The target was an Rrf2 family transcriptional regulator from an Actinomycetes bacterium.

Target sequence: MYLARETRYAIQALIELAGRPGRLVESRELAAAAGVPAPFLAKALQALARSGVLASVRGGGYALARPPAQIRLSEIVSAIEGRGLFADGECIFWRSECSADAPCPLHWRWRELRPPLEERMAGTTLEEIVRAAGDAPGRPGVPRRPGRAARGAR

Starting binder sequence: DSPSFRAMNKFLDKAEYYLDENDDISDEEFQEILDKLMEELKKHDFVDADLAIKLVELVKEGIETLDDIEEKKRVVDNLITHLFLLIATPSQ

The two are predicted to dock like this:
């Protein structure tokens, strides 16, 4: 399964929102706090709002719609990727012609790795992700990313 | 608090930044990035370290079968996201 960068950025933003329960945060402010490029985040936040992971208010931003313990990784990924977590048998290189009848060199090894990856991610909650990520006390909340990718520097 | 998550995530961010800032990346440089990711994974007691290492090893082999630099970048970028999820999820 291909997992876009937007999935990682969205999860980083959700970690920030979990630290601000009940608070609406605008997309640009949230991107800065999470240290992720704002253009990549805006689309993901809209998808998460449509799925019920986020609540939104016109002109007011986003907040978690449910407690982190009630938000599953699988629903975050499905909302952003537009399909179920590991729902297909895609080639690791995303080649349409790869199959059991015409395998790429890595086909069978990828087929062995998929089930444990899928099982690992099933049932994981945002609360568990937040706990694994851990927030350091006293951090200023400064964005970690240079922000360059958001502007197309050429 | 998870110093291991933060340390590993820092390496993921560095790898992503390198892919974005460099138009030309040799196969040797791709392998170096992947070796550094594997090295960092081994320094920590992630519950899924064995699974993560197997995934990095698979991608290292995959890079050698590809000719197109943008395809190589997509594969490594997808690996970065998978590794992020593995270090962020607990064991079953």
């Amino acid at each position: 399964m291909y997992l876009a960068r937007e999935t990682r950025y969205a999860i980083q933003a959700l970690i920030e929102l979990a630290g601000r329960p009940g608070r609406l945060v605008e997309s640009r402010e949230l991107a800065a706090a999470a240290g992720v490029p704002a253009p990549f985040l805006a689309k993901a936040l809209q998808a998460l709002a449509r799925s019920g992971v986020l609540a939104s208010v016109r002109g007011g931003g986003y907040a978690l719609a449910r407690p982190p313990a009630q938000i599953r990784l699988s629903e975050i990924v499905s909302a952003i990727e537009g399909r179920g977590l590991f729902a297909d048998g895609e080639c690791i290189f995303w080649r349409s012609e790869c199959s059991a009848d015409a395998p790429c060199p890595l086909h069978w090894r990828w087929r062995e790795l998929r089930p444990p990856l899928e099982e690992r991610m099933a049932g994981t909650t945002l609360e568990e992700i937040v706990r694994a990520a851990g927030d350091a006390p006293g951090r200023p909340g400064v964005p970690r990313r240079p922000g360059r990718a958001a502007r197309g520097a050429r | 608090d998870s110093p291991s998550f933060r340390a590993m995530n820092k390496f993921l961010d560095k790898a992503e930044y390198y892919l974005d800032e460099n138009d030309d990346i040799s196969d040797e440089e791709f392998q170096e990035i992947l070796d550094k990711l594997m090295e960092e994974l081994k320094k920590h007691d992630f519950v899924d370290a064995d699974l993560a290492i197997k995934l990095v090893e698979l991608v290292k082999e995959g890079i050698e079968t590809l000719d197109d630099i943008e395809e190589k970048k997509r594969v490594v970028d997808n690996l970065i996201t998978h590794l992020f999820l593995l270090i962020a999820t607990p064991s079953q």

All structures and binding outcomes described here were predicted computationally, and none was measured in an experiment.

## Mutant 1

The binder mutations D23->R + L55->F + N78->M were predicted to be neutral, so the starting design remained the current lead. In helix 3, F55 extended leucine's contact with target L113 to W110 and L117. In helix 4, M78 reached target I92 but gave up Y2, W94 and a hydrogen bond to the L3 backbone. These changes may have offset each other. Loop position 23 made no lasting contact in either form.

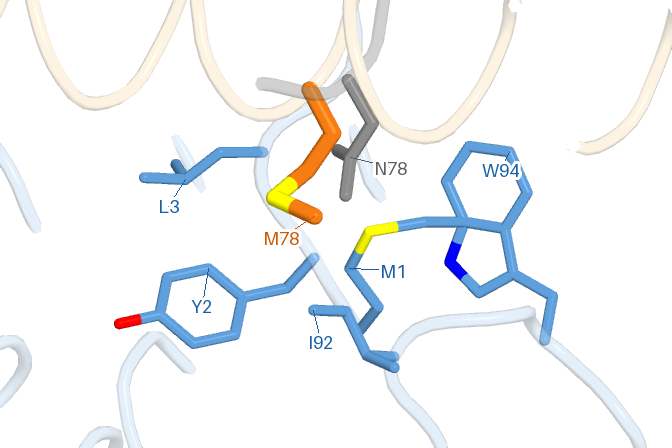
N78->M, with the old side chain in gray, the new one in orange, and target M1, Y2, L3, I92 and W94 in blue. The close-ups each come from a single predicted structure, whose polar contacts are dashed; the discussion ignores those that don't recur across predictions.

## Mutant 2

E16->R + D48->P + E61->D + F84->L was computed to be highly unfavorable and was discarded. Binder E16 had formed salt bridges with target R5 and R8, whereas arginine placed a like charge beside R8. L84 lost phenylalanine's contacts with target R8, I11 and Q12, and P48 lost the salt bridge to target R120, although D61 kept the one to R109. The binder also shifted on the target. Repulsion and lost packing probably both contributed.

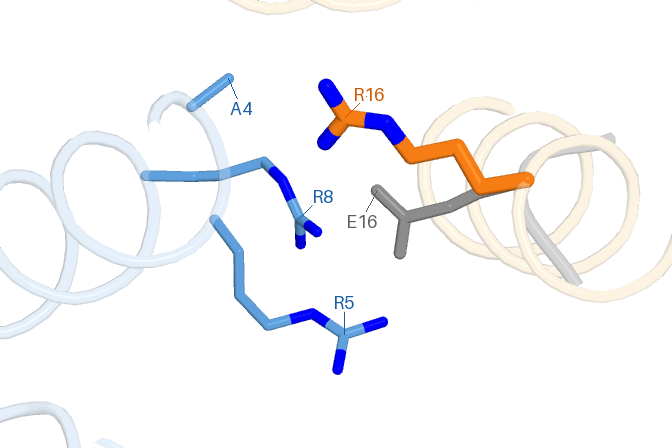
E16->R beside target A4, R5 and R8, with the old binder superimposed on the new pose.

## Mutant 3

With E16->D + D48->E + L55->E, the modelled interaction was essentially unchanged, and the current lead stood. D16 no longer reached target Y9 but still paired with R5 and R8, while E48 still paired with target R120. E55 lay against target L113 as leucine had. Preserving charge appeared to matter more than side-chain length at positions 16 and 48.

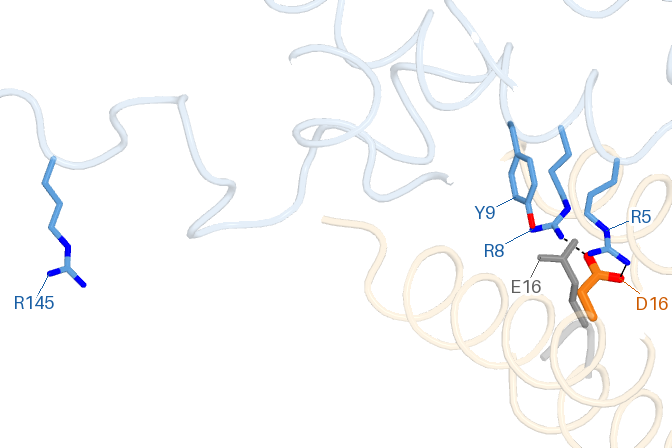
E16->D with target R5, R8, Y9 and R145.

## Mutant 4

N78->S + T81->V + L85->M was predicted to stabilize the complex and became the current lead. All three mutations lay in helix 4. S78 retained the hydrogen bond to the target L3 backbone, and V81 added target T7 and R8 to threonine's contact with L3. Where L85 had met only target M121, the longer, flexible methionine also reached L3, I11 and L73. Fuller nonpolar packing was a likely cause, though no mutation was tested alone.

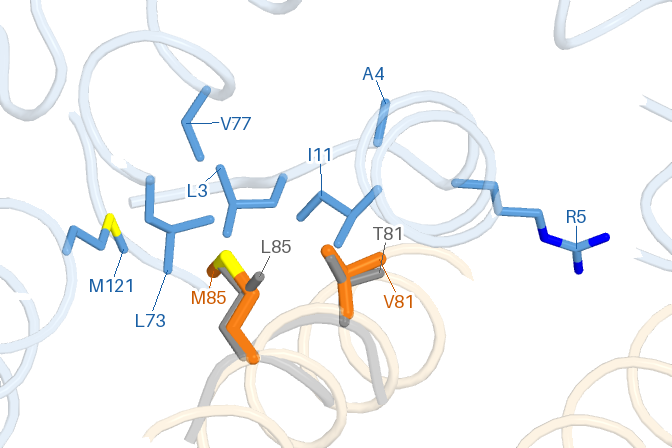
L85->M and T81->V among target L3, A4, R5, I11, L73, V77 and M121.

## Mutant 5

L51->I was predicted to be neutral and was not kept. Leucine at this helix 3 position had rested against target P116 and L117, and its isomer retained only L117. The P116 contact therefore seemed to contribute little.

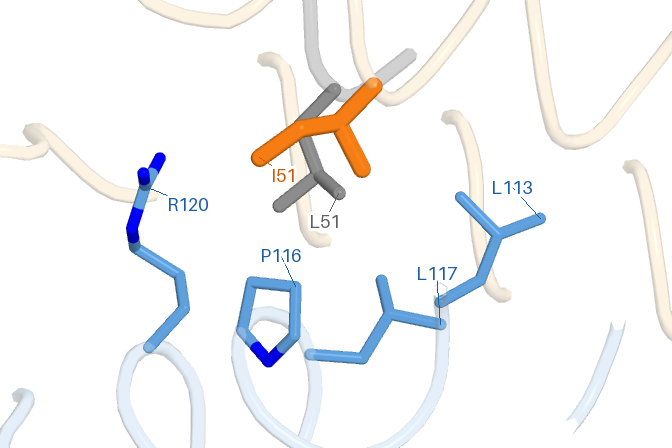
L51->I near target L113, P116, L117 and R120.

## Mutant 6

V59->M + L79->M + F84->Y + A88->F left the modelled interaction about as strong as before, and the current lead was retained. M59 settled against target I92, and F88 added target L73 to alanine's contact with I129. Y84 kept target R8 and I11 but lost Q12, while M79 only grazed target W94. The extra bulk was apparently accommodated without net benefit.

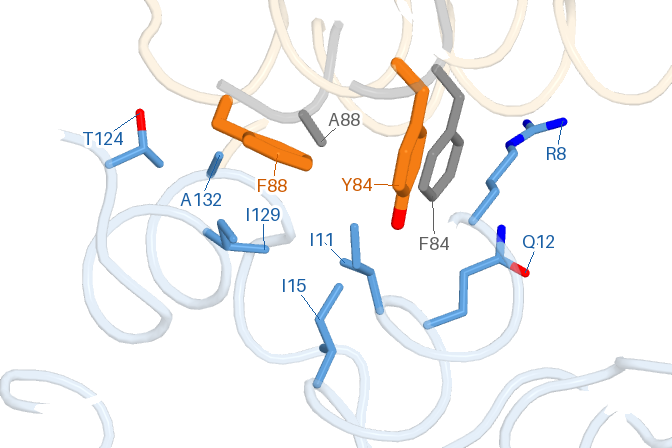
F84->Y and A88->F with target R8, I11, Q12, I15, T124, I129 and A132.

## Mutant 7

E16->W + D20->W + T89->L was predicted to destabilize the complex severely and was dropped. The tryptophans removed salt bridges from helix 1, those of E16 with target R5 and R8 and that of D20 with R5. W16 still lay against target R5 and Y9, and L89 kept threonine's contacts with target R120 and T124. This suggested that aromatic bulk could not replace negative charge opposite the arginines.

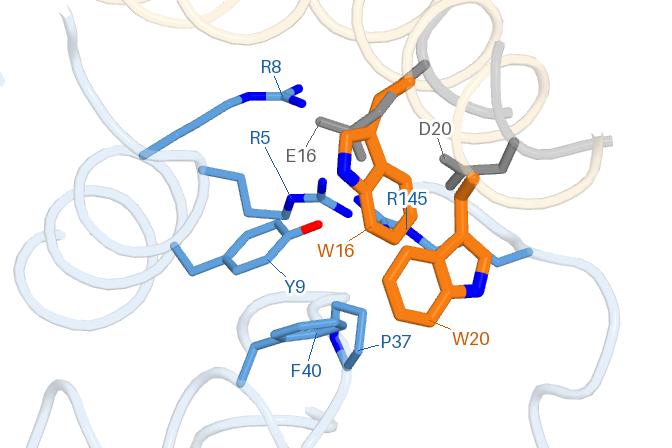
E16->W and D20->W with nearby target residues, including R5, R8 and Y9.

## Mutant 8

D77->N was computed to be neutral, leaving the current lead in place. The amide abolished a salt bridge between helix 4 and target R5 and formed no stable contact instead. That bridge appeared dispensable, perhaps because binder E16 and D20 already paired with the same arginine.

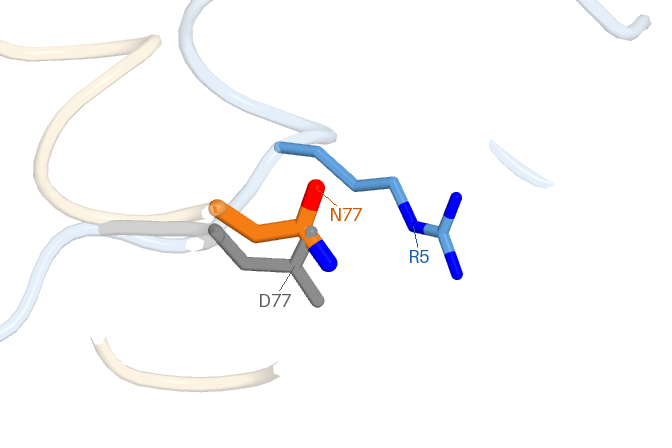
D77->N beside target R5.

## Mutant 9

The modelled interaction became much weaker with D13->E + L58->P + V81->S + A88->G, and the mutant was set aside. Binder L58 had nestled among target F93, L106, R109, W110 and L113. Proline only skimmed this patch and may also have distorted helix 3. E13 traded a salt bridge to target R8 for a hydrogen bond to Q12, S81 lost target T7 and R8, and G88 scarcely reached target I129. Any of these losses could have contributed.

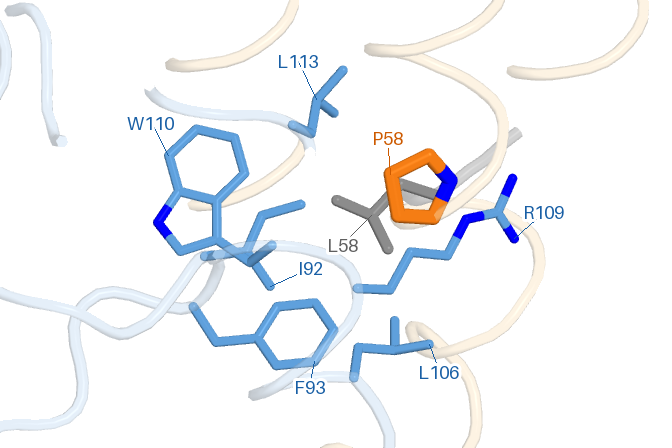
L58->P with target I92, F93, L106, R109, W110 and L113.

## Mutant 10

R6->V + E61->A + F84->R was predicted to be strongly deleterious and was not adopted. R84 lost the ring's contacts with target I11 and Q12 and brought a positive charge next to R8, which also lost its hydrogen bonding to binder N9. A61 could not maintain the salt bridge to target R109. Position 6 was peripheral in both forms, so the other two mutations were the likelier causes.

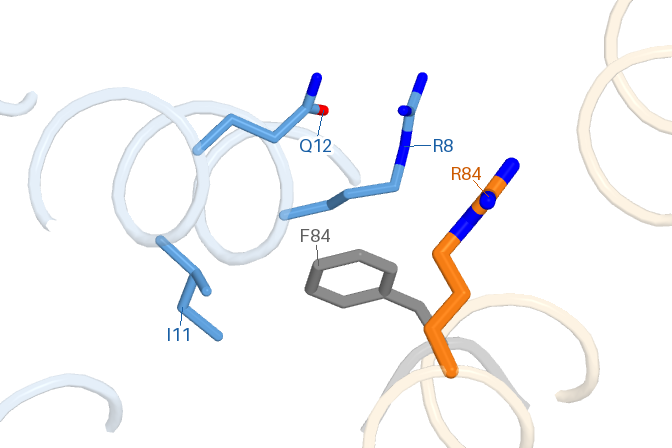
F84->R next to target R8, I11 and Q12.

## Mutant 11

S2->G + R74->K + H82->I + T89->S was computed to be favorable and was carried forward as the current lead. I82 gave up histidine's hydrogen bond to the target M1 backbone and its contact with I92, but kept L3 and gained F86. Nearby, binder L86 gained target M121. K74 moved from target W94 to Y2, S89 lost target T124, and position 2 remained marginal. A better nonpolar fit around position 82 was plausible, but its share could not be separated.

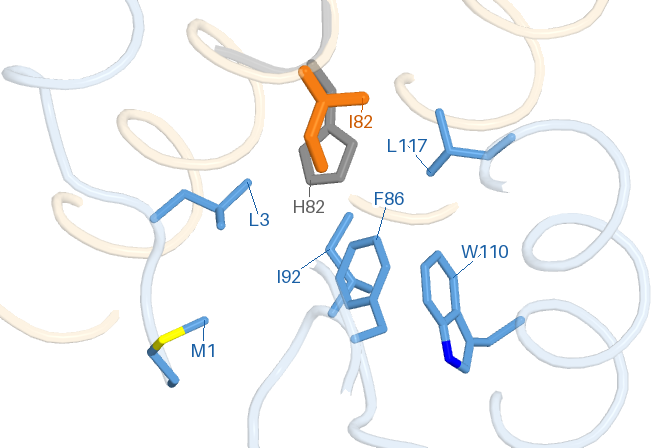
H82->I among target M1, L3, F86, I92, W110 and L117.

## Mutant 12

K54->A + E71->D + F84->M was predicted to destabilize the complex, so the current lead was kept. A54 still touched target L113, and position 71 lost only a glancing contact with target Y2. M84 retained target R8 and I11 but not Q12. A flexible chain may have filled this site less well than a flat ring, despite contacts gained elsewhere.

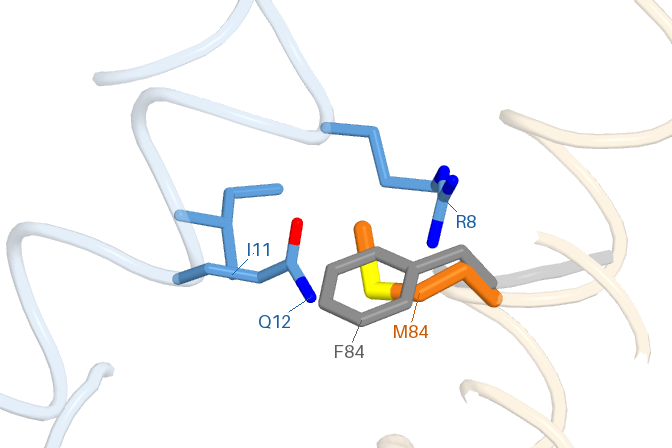
F84->M with target R8, I11 and Q12.

## Mutant 13

The single mutation D48->N was predicted to be beneficial, and this mutant became the current lead. The loop residue stayed against target R120, exchanging its salt bridge for a hydrogen bond. Binder L51 gained contact with R120 as binder S89 lost it, and binder D77 drew against target R5. These contacts did not clearly explain why the neutral amide was preferred.

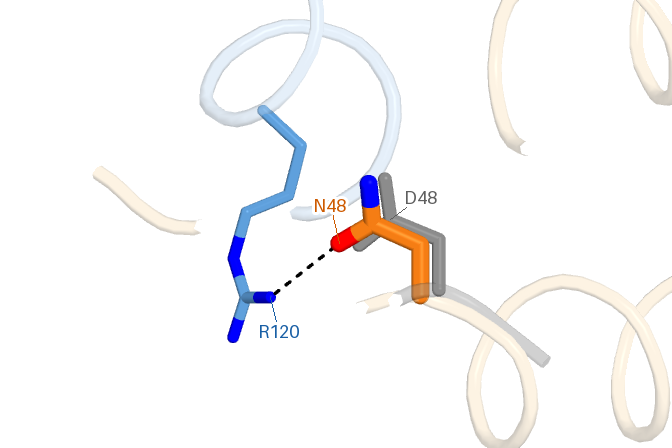
D48->N beside target R120.

## Mutant 14

G2->T + F84->D + L86->W made the modelled interaction far weaker and was discarded. D84 formed a salt bridge with target R8 but lost I11 and Q12, while binder N9 and L12 lost their contacts with that arginine. W86 added target R120 to L117 and M121, and T2 made no lasting contact. The new charge pair apparently could not replace aromatic packing, although tryptophan's bulk may also have been costly.

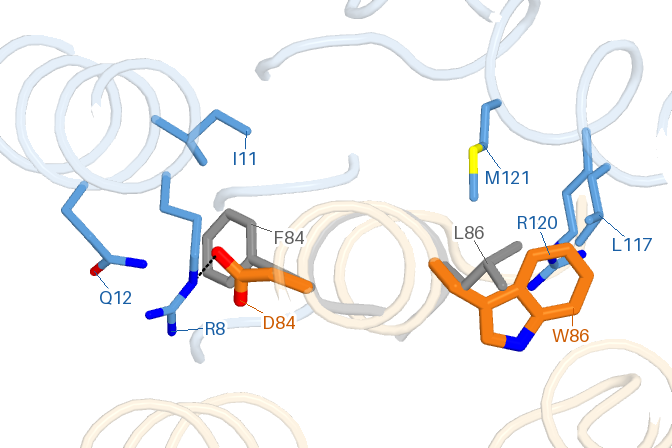
L86->W and F84->D with target R8, I11, Q12, L117, R120 and M121.

## Mutant 15

K54->M + F84->Y + A88->E was computed to be unfavorable and was not retained. M54 sat more firmly on target L113, Y84 kept all of phenylalanine's partners, and E88 still met target I129. Tyrosine had been tolerated in mutant 6, so a carboxylate beside nonpolar I129 was a possible cause. Contacts also changed elsewhere, including the loss of binder L58 against target F93, leaving the explanation uncertain.

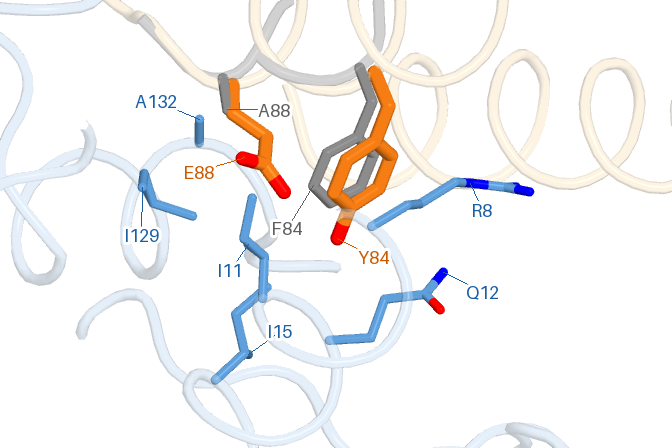
F84->Y and A88->E near target R8, I11, Q12, I15, I129 and A132.

## Mutant 16

D1->W + L12->D + V59->Y + S78->L was predicted to be highly deleterious and was dropped. W1 gained target I15, I129 and A133, D12 paired with target R8, and Y59 added target I92. Serine 78 had sat loosely by target M1, Y2 and L3, whereas leucine met W94. The binder shifted, and its F5 lost target A132 and A133. The larger side chains may have made their contacts at the expense of the overall fit.

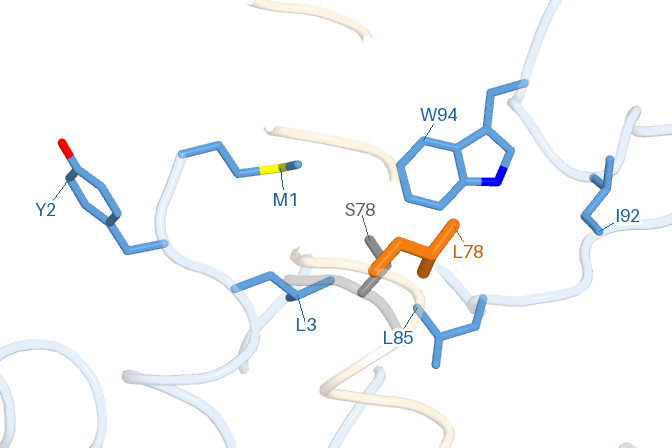
S78->L among target M1, Y2, L3, L85, I92 and W94.

## Final design

Mutant 13 was the best design overall, with a modelled interaction far stronger than that of the starting binder. It carried S2->G + D48->N + R74->K + N78->S + T81->V + H82->I + L85->M + T89->S, and its interface was predicted with confidence.

Final binder sequence: DGPSFRAMNKFLDKAEYYLDENDDISDEEFQEILDKLMEELKKHDFVNADLAIKLVELVKEGIETLDDIEEKKKVVDSLIVILFMLIASPSQ

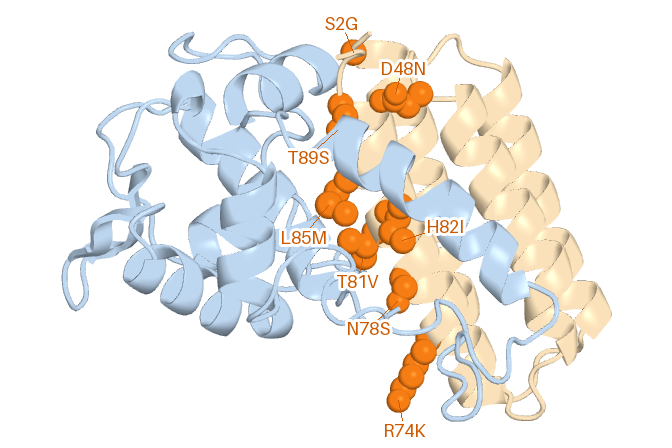
The final complex, with the target in pale blue, the binder in pale orange, and side chains that differ from the start as orange spheres.

## What the predictions favored

The predictions favored a nonpolar face on binder helix 4, with V81 and I82 against target L3, M85 reaching target I11, L73 and M121, and L86 on target L117 and M121. Position 84 appeared to need an aromatic ring against target R8 and I11, since every mutant without one fared worse, though always alongside other mutations. On helix 3, binder L58 occupied the patch around target W110, while positions 51 and 55 tolerated change.

Around this core, the favored designs placed acidic residues at binder positions 13, 16 and 20 opposite target R5 and R8, and at 61 opposite target R109. Not every salt bridge was useful: that of binder D77 was dispensable, and asparagine was preferred at 48, facing target R120.

The predictions argued against combinations that put positive charge near target R8, stripped the acids from helix 1, introduced proline at binder position 58, or added bulky residues that coincided with a shift of the binder on the target.